Scientist: The target is a universal stress protein from Alphaproteobacteria, or possibly one domain of it, and the binder is a nanobody.

Target: MADQQNHIPGKITYLVSVDESDDCRVAMRMAALRARNTGGQVVLLYVIEPASFQHWGAVSEVMVEERRQEAEERLQTLAAEVHDYADIRPVLFVEEGSKLEQILKLIDNEPDIHAMVLGCAPEGKGSNDLVQELSNELTKRLRIPLLIVPGNLTDEQIKNLT

Starting nanobody: QVQLVESGGRLVQTGGSLRLSCAASGDTDRIVLSGWFRQAPGKEREFVAAILVSNDKTYYADSVAGRFTISRDNAKNTVALQMNSLKPEDTAIYYCAALARLSLGKYYDYWGQGTQVTVSS

Co-folded model of the target and the binder:
């Protein structure tokens, strides 16, 4: 029965875009519990946006490398949280460029990514530009569903929804 | 919040020297990189020099390398640009700039008001 592993319905790999803010944790925890419940996986993507440094001339490459080091440390911290929370060792990516383009590129290059989880900032408490940009791509380039969750859910609420 | 104030811009002759100074105030502990940019009439603002706060390593645009020297005095929260062998092409408004780290992964540029440097033939 070698094909029983190929016929495991509901096994979902979830993508989460993470950064330095705490806002990404709700999306990450939602993804982790949904993946755990289905025997799936979590992919964490940190996008370094080098536009902040590009005008600094020759030093910009040093600053991007320092940002990469910080991003990698942040990802290890978040990966440990996913492991503690859901007993999953997530797959980690660090990319450079615009956040939207790198998310779409990763989805295109990694066919095992089945859905993306996004946190939605409460009114007046942050930006929802990425949520809006990715939602606009549903009719164009985006080939996977988006799970958009309120960014202020408690751990108990997340558990009740998974 | 960081505020930057430049001083020292003036008219000088070709081949002359000039020292610009920039005083920083406010949340200066957040500054990770200080530098100078310039904008000549009808051109975009361009990078001139930078100094990395962590190790004082310096970086220069090719057009000024060997002629300009950036330095900083941490005790006075000042950054200086020594400009030697000045050319008419160096005529510009010189802006002090600082890159500050607001939180891990979040950075912001602060700019001074600019100081005019004019190099005459």
């Amino acid at each position: 029965m070698a094909d029983q592993q190929n016929h495991i319905p509901g096994k979902i790999t979830y993508l989460v875009s993470v950064d330095e803010s705490d806002d990404c944790r709700v999306a990450m925890r939602m993804a982790a519990l949904r993946a755990r419940n289905t025997g799936g996986q979590v992919v964490l993507l940190y996008v370094i946006e080098p536009a902040s440094f590009q005008h600094w001339g020759a030093v910009s490459e040093v600053m991007v490398e320092e940002r990469r080091q910080e991003a990698e440390e942040r990802l290890q911290t978040l990966a440990a949280e996913v492991h503690d929370y859901a007993d999953i060792r997530p797959v980690l990516f660090v990319e450079e460029g615009s956040k939207l383009e790198q998310i779409l590129k990763l989805i295109d290059n990694e066919p095992d990514i089945h859905a993306m989880v996004l946190g939605c900032a409460p009114e007046g408490k942050g930006s929802n530009d990425l949520v809006q940009e990715l939602s606009n791509e549903l009719t164009k380039r985006l080939r996977i569903p988006l799970l958009i969750v309120p960014g202020n859910l408690t751990d108990e609420q997340i558990k009740n929804l998974t | 919040q960081v505020q930057l104030v430049e001083s020292g811009g003036r008219l000088v002759q070709t081949g002359g020297s000039l020292r610009l100074s920039c005083a920083a105030s406010g949340d200066t502990d957040r500054i990770v990189l200080s530098g100078w940019f310039r904008q000549a009439p009808g051109k975009e603002r361009e990078f001139v020099a930078a100094i990395l706060v962590s190790n004082d390593k310096t970086y220069y645009a090719d057009s000024v390398a060997g002629r300009f020297t950036i330095s900083r005095d941490n005790a006075k929260n000042t950054v200086a640009l020594q400009m030697n062998s000045l050319k008419p092409e160096d005529t510009a408004i010189y802006y002090c700039a600082a890159l500050a780290r607001l939180s891990l992964g979040k950075y912001y540029d602060y700019w001074g008001q600019g100081t005019q440097v004019t190099v005459s033939s």

Where is the site?

Colleague: It centers on the target's loop residues H55 and W56 and the helical stretch from V59 to R74, with Y46 and the V18 to E20 loop alongside. Numbering is sequential along each chain, without any antibody scheme. All structures and binding changes here come from computer predictions, with nothing measured in a lab.

Scientist: The first variant changes the nanobody's CDR3 with L99→D/R101→K/L104→N. How does it fare?

Colleague: Predicted binding is stronger. L99 lay against the target's F53 and W56. The aspartate gives up F53 but keeps W56 and forms a salt bridge with the target's R67, a plausible source of the gain. K101 preserves the bridge to the target's E70, and position 104 remains marginal. All three swaps carry forward.

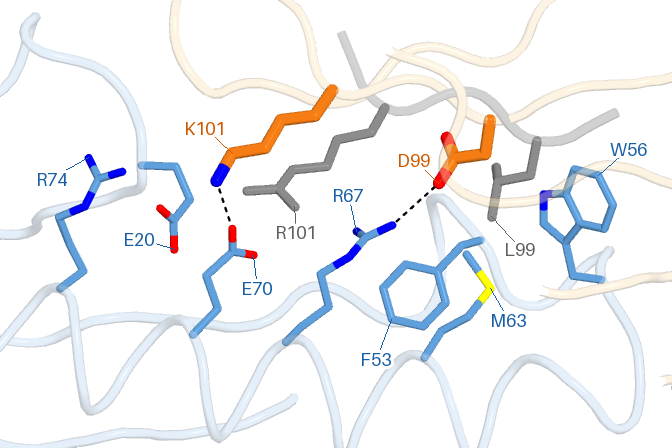
L99→D/R101→K near the target's W56, R67 and E70, with old side chains gray, new ones orange and target residues blue. These views use one predicted model apiece and draw its polar contacts as dashes; the discussion ignores those that don't recur across predictions.

Scientist: What about N104→P/G105→L, in the same loop?

Colleague: The predicted effect is positive, and this becomes the best design so far. G105 only grazed the target's E20. Leucine nestles among the target's Y46, R67, E70, A71 and R74, and its backbone hydrogen-bonds to E70. An aromatic ring, an alanine and the carbon stems of charged residues can make a good hydrophobic seat. P104 makes little contact but may stiffen the loop.

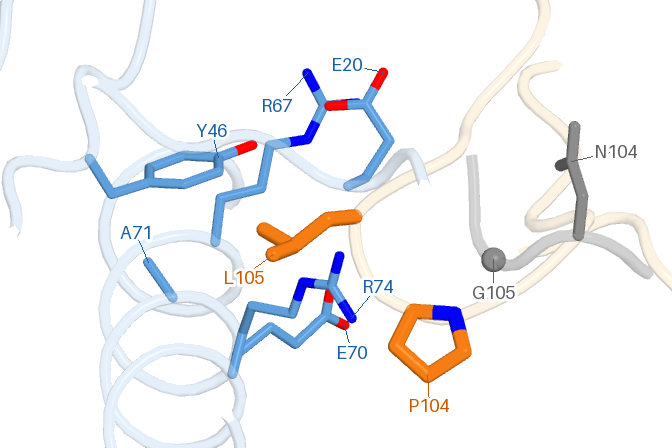
N104→P/G105→L beside the target's Y46, E70, A71 and R74, with the old binder overlaid on the new pose.

Scientist: And L52→M in CDR2 with D109→Q in CDR3?

Colleague: Predicted binding is essentially unchanged, so neither is kept. Methionine, like leucine, only skims the target's helix. Glutamine retains the hydrogen bonds to the target's H55 and W56, trading some packing against W56 for a bond to the backbone of the target's S52. Those bonds apparently do not require a negative charge.

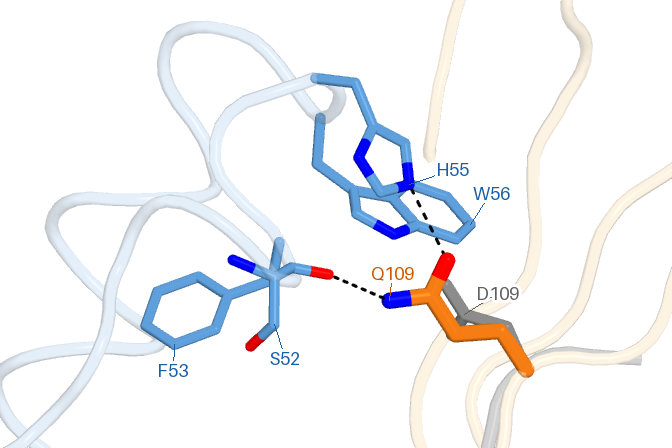
D109→Q with the target's S52, H55 and W56.

Scientist: What happens with S34→L/K101→P/L105→G?

Colleague: Predicted binding is much weaker. Proline cannot replace the salt bridge from K101 to the target's E70, and glycine vacates the seat by the target's Y46, A71 and R74. Either loss could matter. Position 34, in CDR1, just brushes the target's W56 before and after.

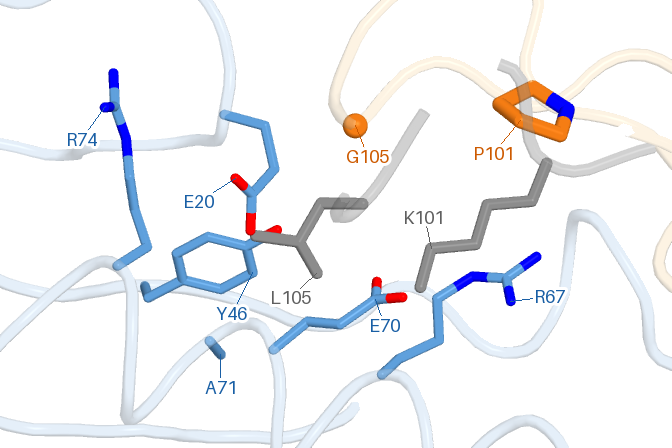
K101→P/L105→G near the target's Y46, E70 and R74.

Scientist: How does A97→L/A98→M/L105→V compare, all in CDR3?

Colleague: The predicted effect is strongly negative. The larger residues at 97 and 98 add no contacts beyond the target's W56, and the binder's D109 stops packing against that ring. Valine touches the target's E20 and Y46 but misses the helix, including A71 and R74. It may be too short, though crowding at 97 and 98 could contribute.

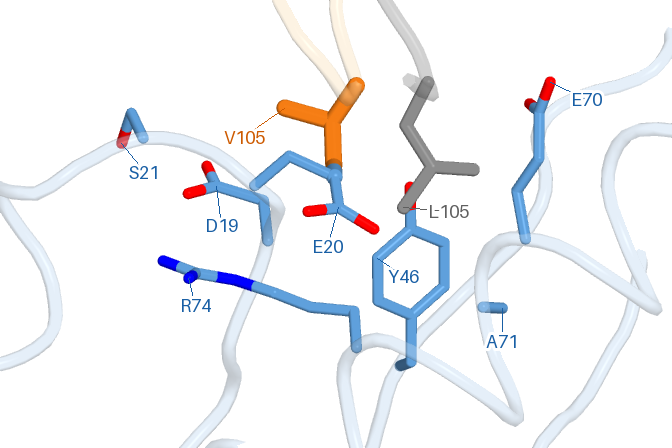
L105→V among the target's E20, Y46, A71 and R74.

Scientist: Then L105→G/Y108→K?

Colleague: Predicted binding is weaker. Glycine keeps the backbone hydrogen bond to the target's E70 but loses all of leucine's packing. CDR3 position 108 has no lasting target contact as either residue, which points toward the missing leucine, although an effect on loop shape remains possible.

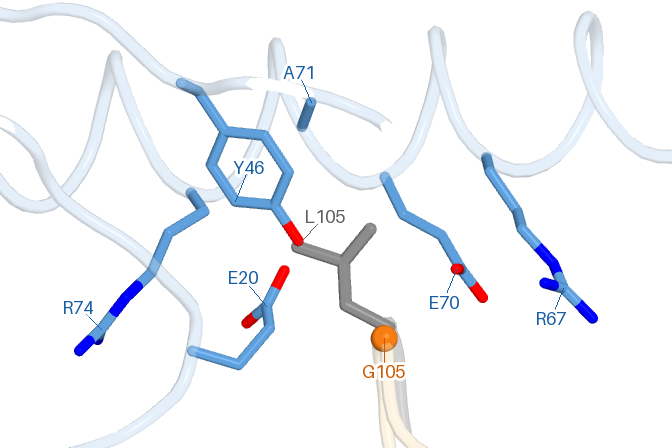
L105→G with the target's Y46, E70, A71 and R74.

Scientist: What does G35→F/Y59→F do, in CDR1 and CDR2?

Colleague: It has a large negative predicted effect, and the nanobody can no longer be placed reliably. G35 sat at the edge of the target's W56, while Y59 rested against the target's A58 and V59. One swap adds bulk and the other removes a hydroxyl, but without a trustworthy pose the contacts cannot explain the result.

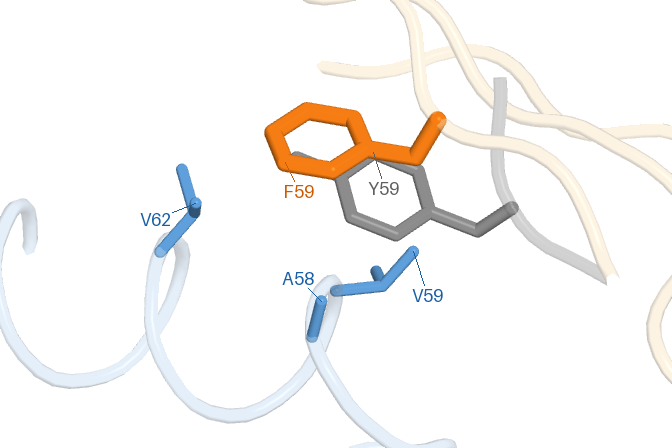
Y59→F beside the target's A58, V59 and V62.

Scientist: And G35→F combined with K101→N/D109→I?

Colleague: Predicted binding weakens. Here F35 does find a place, against the target's W56, V59 and M63, but the binder's L33 and F47 lose W56, and its F37 loses H55. Isoleucine touches the target's W56 and M63 yet cannot make aspartate's hydrogen bonds, and asparagine forfeits the bridge to the target's E70. The new hydrophobic contacts seem not to repay those losses.

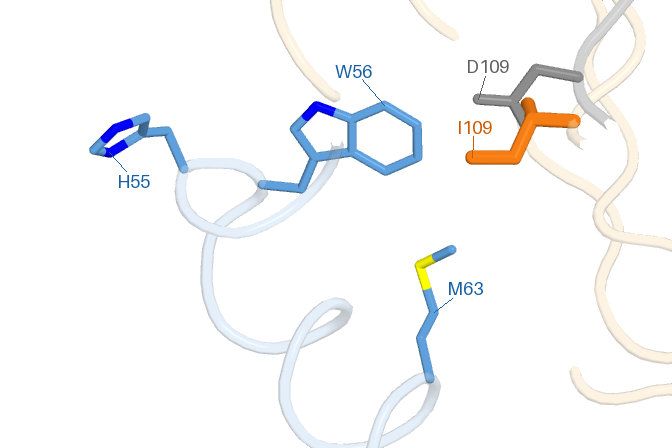
D109→I with the target's H55, W56 and M63.

Scientist: Next is D99→L/P104→S/L105→P.

Colleague: Predicted binding is far weaker. L99 regains the target's F53 at the cost of the salt bridge to R67. Serine loses proline's faint contacts, and P105 lies against the target's D19, away from leucine's seat. The binder's Y107 also loses a hydrogen bond to the target's E70, so the loop's hold on the helix appears broadly loosened.

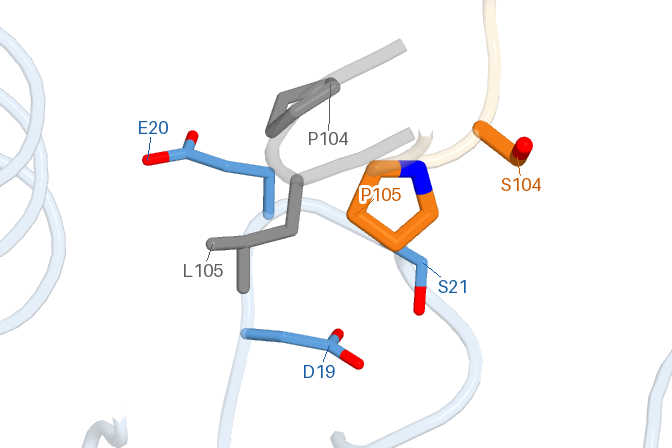
P104→S/L105→P near the target's D19, E20 and S21, with the old binder overlaid on the new pose.

Scientist: What about V32→R/L52→R/S54→K, across CDR1 and CDR2?

Colleague: Predicted binding is stronger, making this the best design so far. V32 had no steady contact, whereas R32 forms salt bridges with the target's E66 and E70. L52 merely skimmed the helix, but R52 lies against the target's V62 and also pairs with E66. Long, positive side chains suit these acidic residues. Position 54 still makes no lasting contact. In CDR3, P104 now meets the target's R74, while L105 lets go of E70 but holds Y46, A71 and R74.

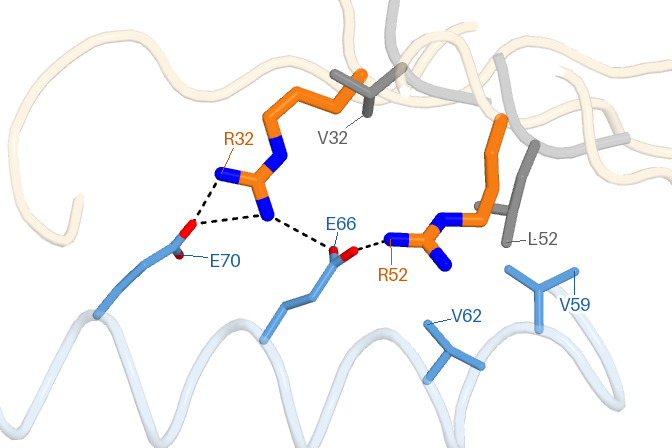
V32→R/L52→R facing the target's V62, E66 and E70.

Scientist: From that design, how does D99→K/L105→G fare?

Colleague: The predicted effect is sharply negative, with no dependable pose. Lysine puts a positive charge where aspartate paired with the target's R67, and glycine removes the side chain that met the target's Y46, A71 and R74. Repulsion and lost packing are reasonable guesses, but no new contacts can confirm them.

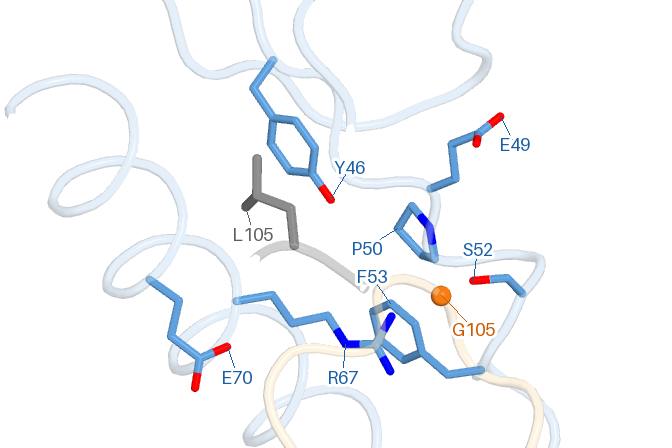
L105→G near the target's Y46, R67 and E70, with the variant overlaid on the earlier design's pose.

Scientist: And G35→T/Y59→H/K101→L?

Colleague: Predicted binding is much weaker, and again the placement is uncertain. Leucine cannot form the salt bridge K101 made with the target's E70. Histidine offers a smaller, more polar ring to the target's V59, and threonine adds bulk near its W56. Which matters most is unresolved.

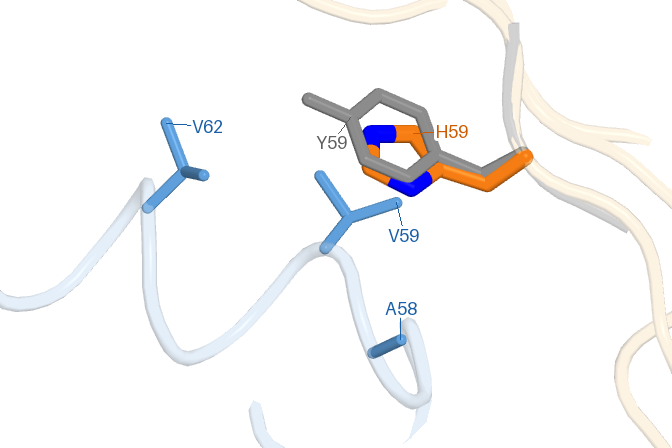
Y59→H near the target's A58, V59 and V62, with the variant overlaid on the earlier design's pose.

Scientist: What comes of S34→L/P104→Q/K106→R?

Colleague: A large negative predicted effect, with a shifted pose. P104 and K106 touched the target's R74 and E20, respectively. Now Q104 hydrogen-bonds around the target's S127, D129 and L130, and R106 grazes D129. The binder's R32 loses its bridges, and both R32 and R52 approach the like-charged target residue R67. L34 still only brushes the target's W56. Losing proline's rigidity might allow the shift, but that is not isolated.

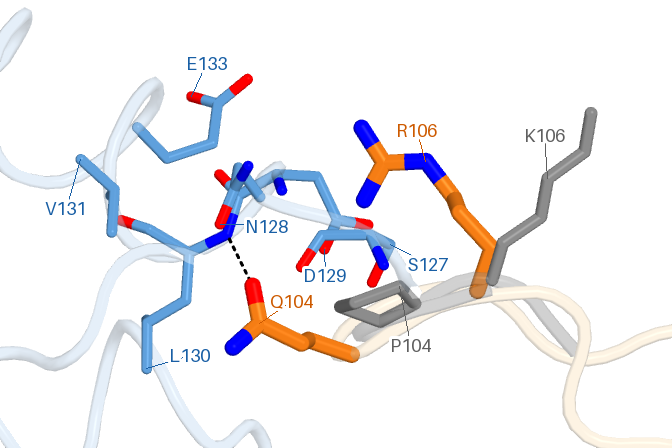
P104→Q/K106→R by the target's S127, D129 and L130, with the old binder overlaid on the new pose.

Scientist: How about R32→P/D99→N/L105→G?

Colleague: Predicted binding is far weaker. Proline abandons the bridges to the target's E66 and E70. Asparagine keeps the target's W56 but reduces the R67 salt bridge to a hydrogen bond. Glycine leaves only glancing contacts where leucine sat, and its binder neighbors P104 and K106 lose their packing too.

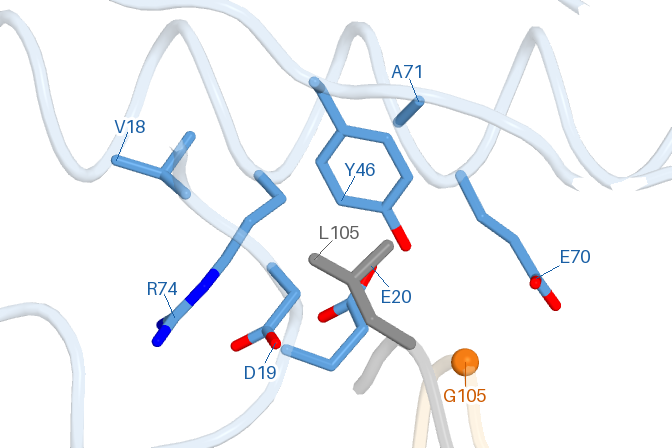
L105→G near the target's E20, Y46, A71 and R74.

Scientist: And R32→G/D109→E?

Colleague: The predicted effect is strongly negative, and the pose moves. Glycine removes the bridges to the target's E66 and E70. Glutamate keeps aspartate's charge yet loses the hydrogen bonds to the target's H55 and W56. Since the equally long glutamine made them, length alone is an unlikely explanation. New bridges from the binder's R52 and K54 to the target's E70 and E20 do not appear to compensate, and R52 sits near the target's positive R67.

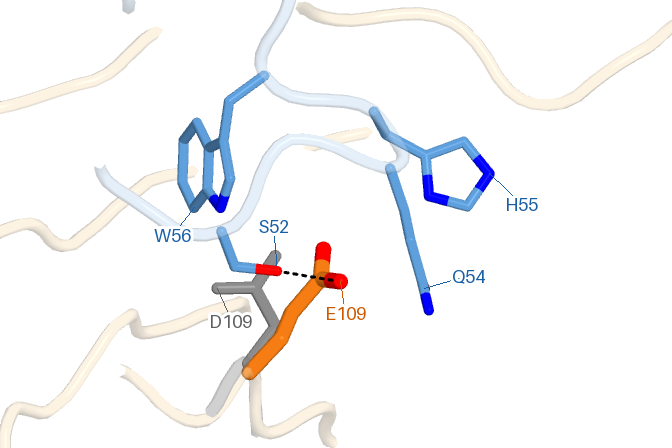
D109→E by the target's S52, H55 and W56, with the old binder overlaid on the new pose.

Scientist: What about P104→V/L105→I?

Colleague: Predicted binding is much weaker, despite the similar hydrophobicity. The pose shifts, and the pair leaves the target's Y46, A71 and R74. V104 meets the target's K99, I105 scarcely reaches its E133, and the binder's R32 loses its bridges. Both new residues branch close to the backbone, which may not suit this loop's shape.

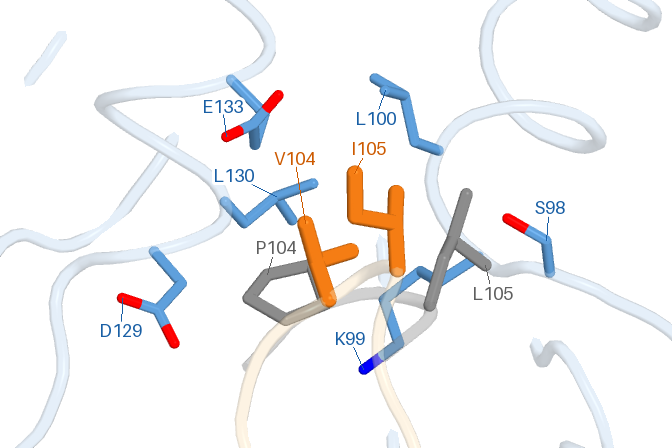
P104→V/L105→I near the target's K99 and E133, with the old binder overlaid on the new pose.

Scientist: Which design is best overall?

Colleague: The one carrying V32→R/L52→R/S54→K/L99→D/R101→K/L104→P/G105→L relative to the start. Its predicted binding is far stronger, and its interface is modelled with confidence.

Final nanobody: QVQLVESGGRLVQTGGSLRLSCAASGDTDRIRLSGWFRQAPGKEREFVAAIRVKNDKTYYADSVAGRFTISRDNAKNTVALQMNSLKPEDTAIYYCAADAKLSPLKYYDYWGQGTQVTVSS

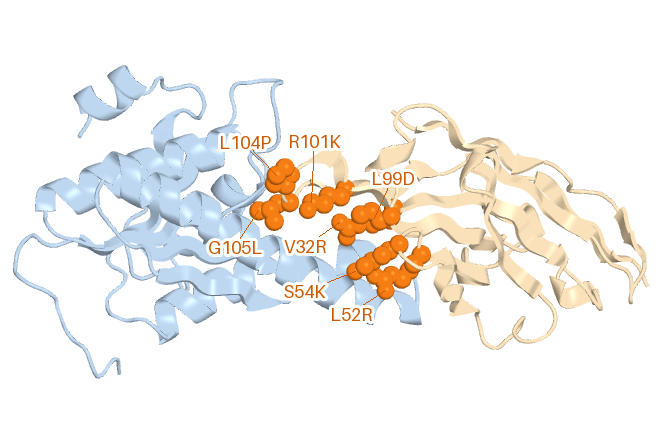
The whole final complex, with the target pale blue, the binder pale orange and side chains that differ from the start as orange spheres.

Scientist: So what does this target want from a binder?

Colleague: The predictions favor a hydrophobic cradle for the target's W56, built from the binder's L33, F37, F47, A50 and A97, with a polar residue at 109 hydrogen-bonding to H55 and W56. Along the helix, they favor the binder's Y59 against the target's V59, and matched charges: positive side chains at binder positions 32, 52 and 101 for the target's E66 and E70, and aspartate at 99 for its R67. Further along, they favor proline at 104 and leucine at 105, against the target's Y46, A71 and R74.

They disfavor removing those charge pairs, adding bulk around the target's W56, or replacing L105, even with valine or isoleucine. Every variant combines several swaps, so these preferences are inferred from patterns, with no single residue's share established.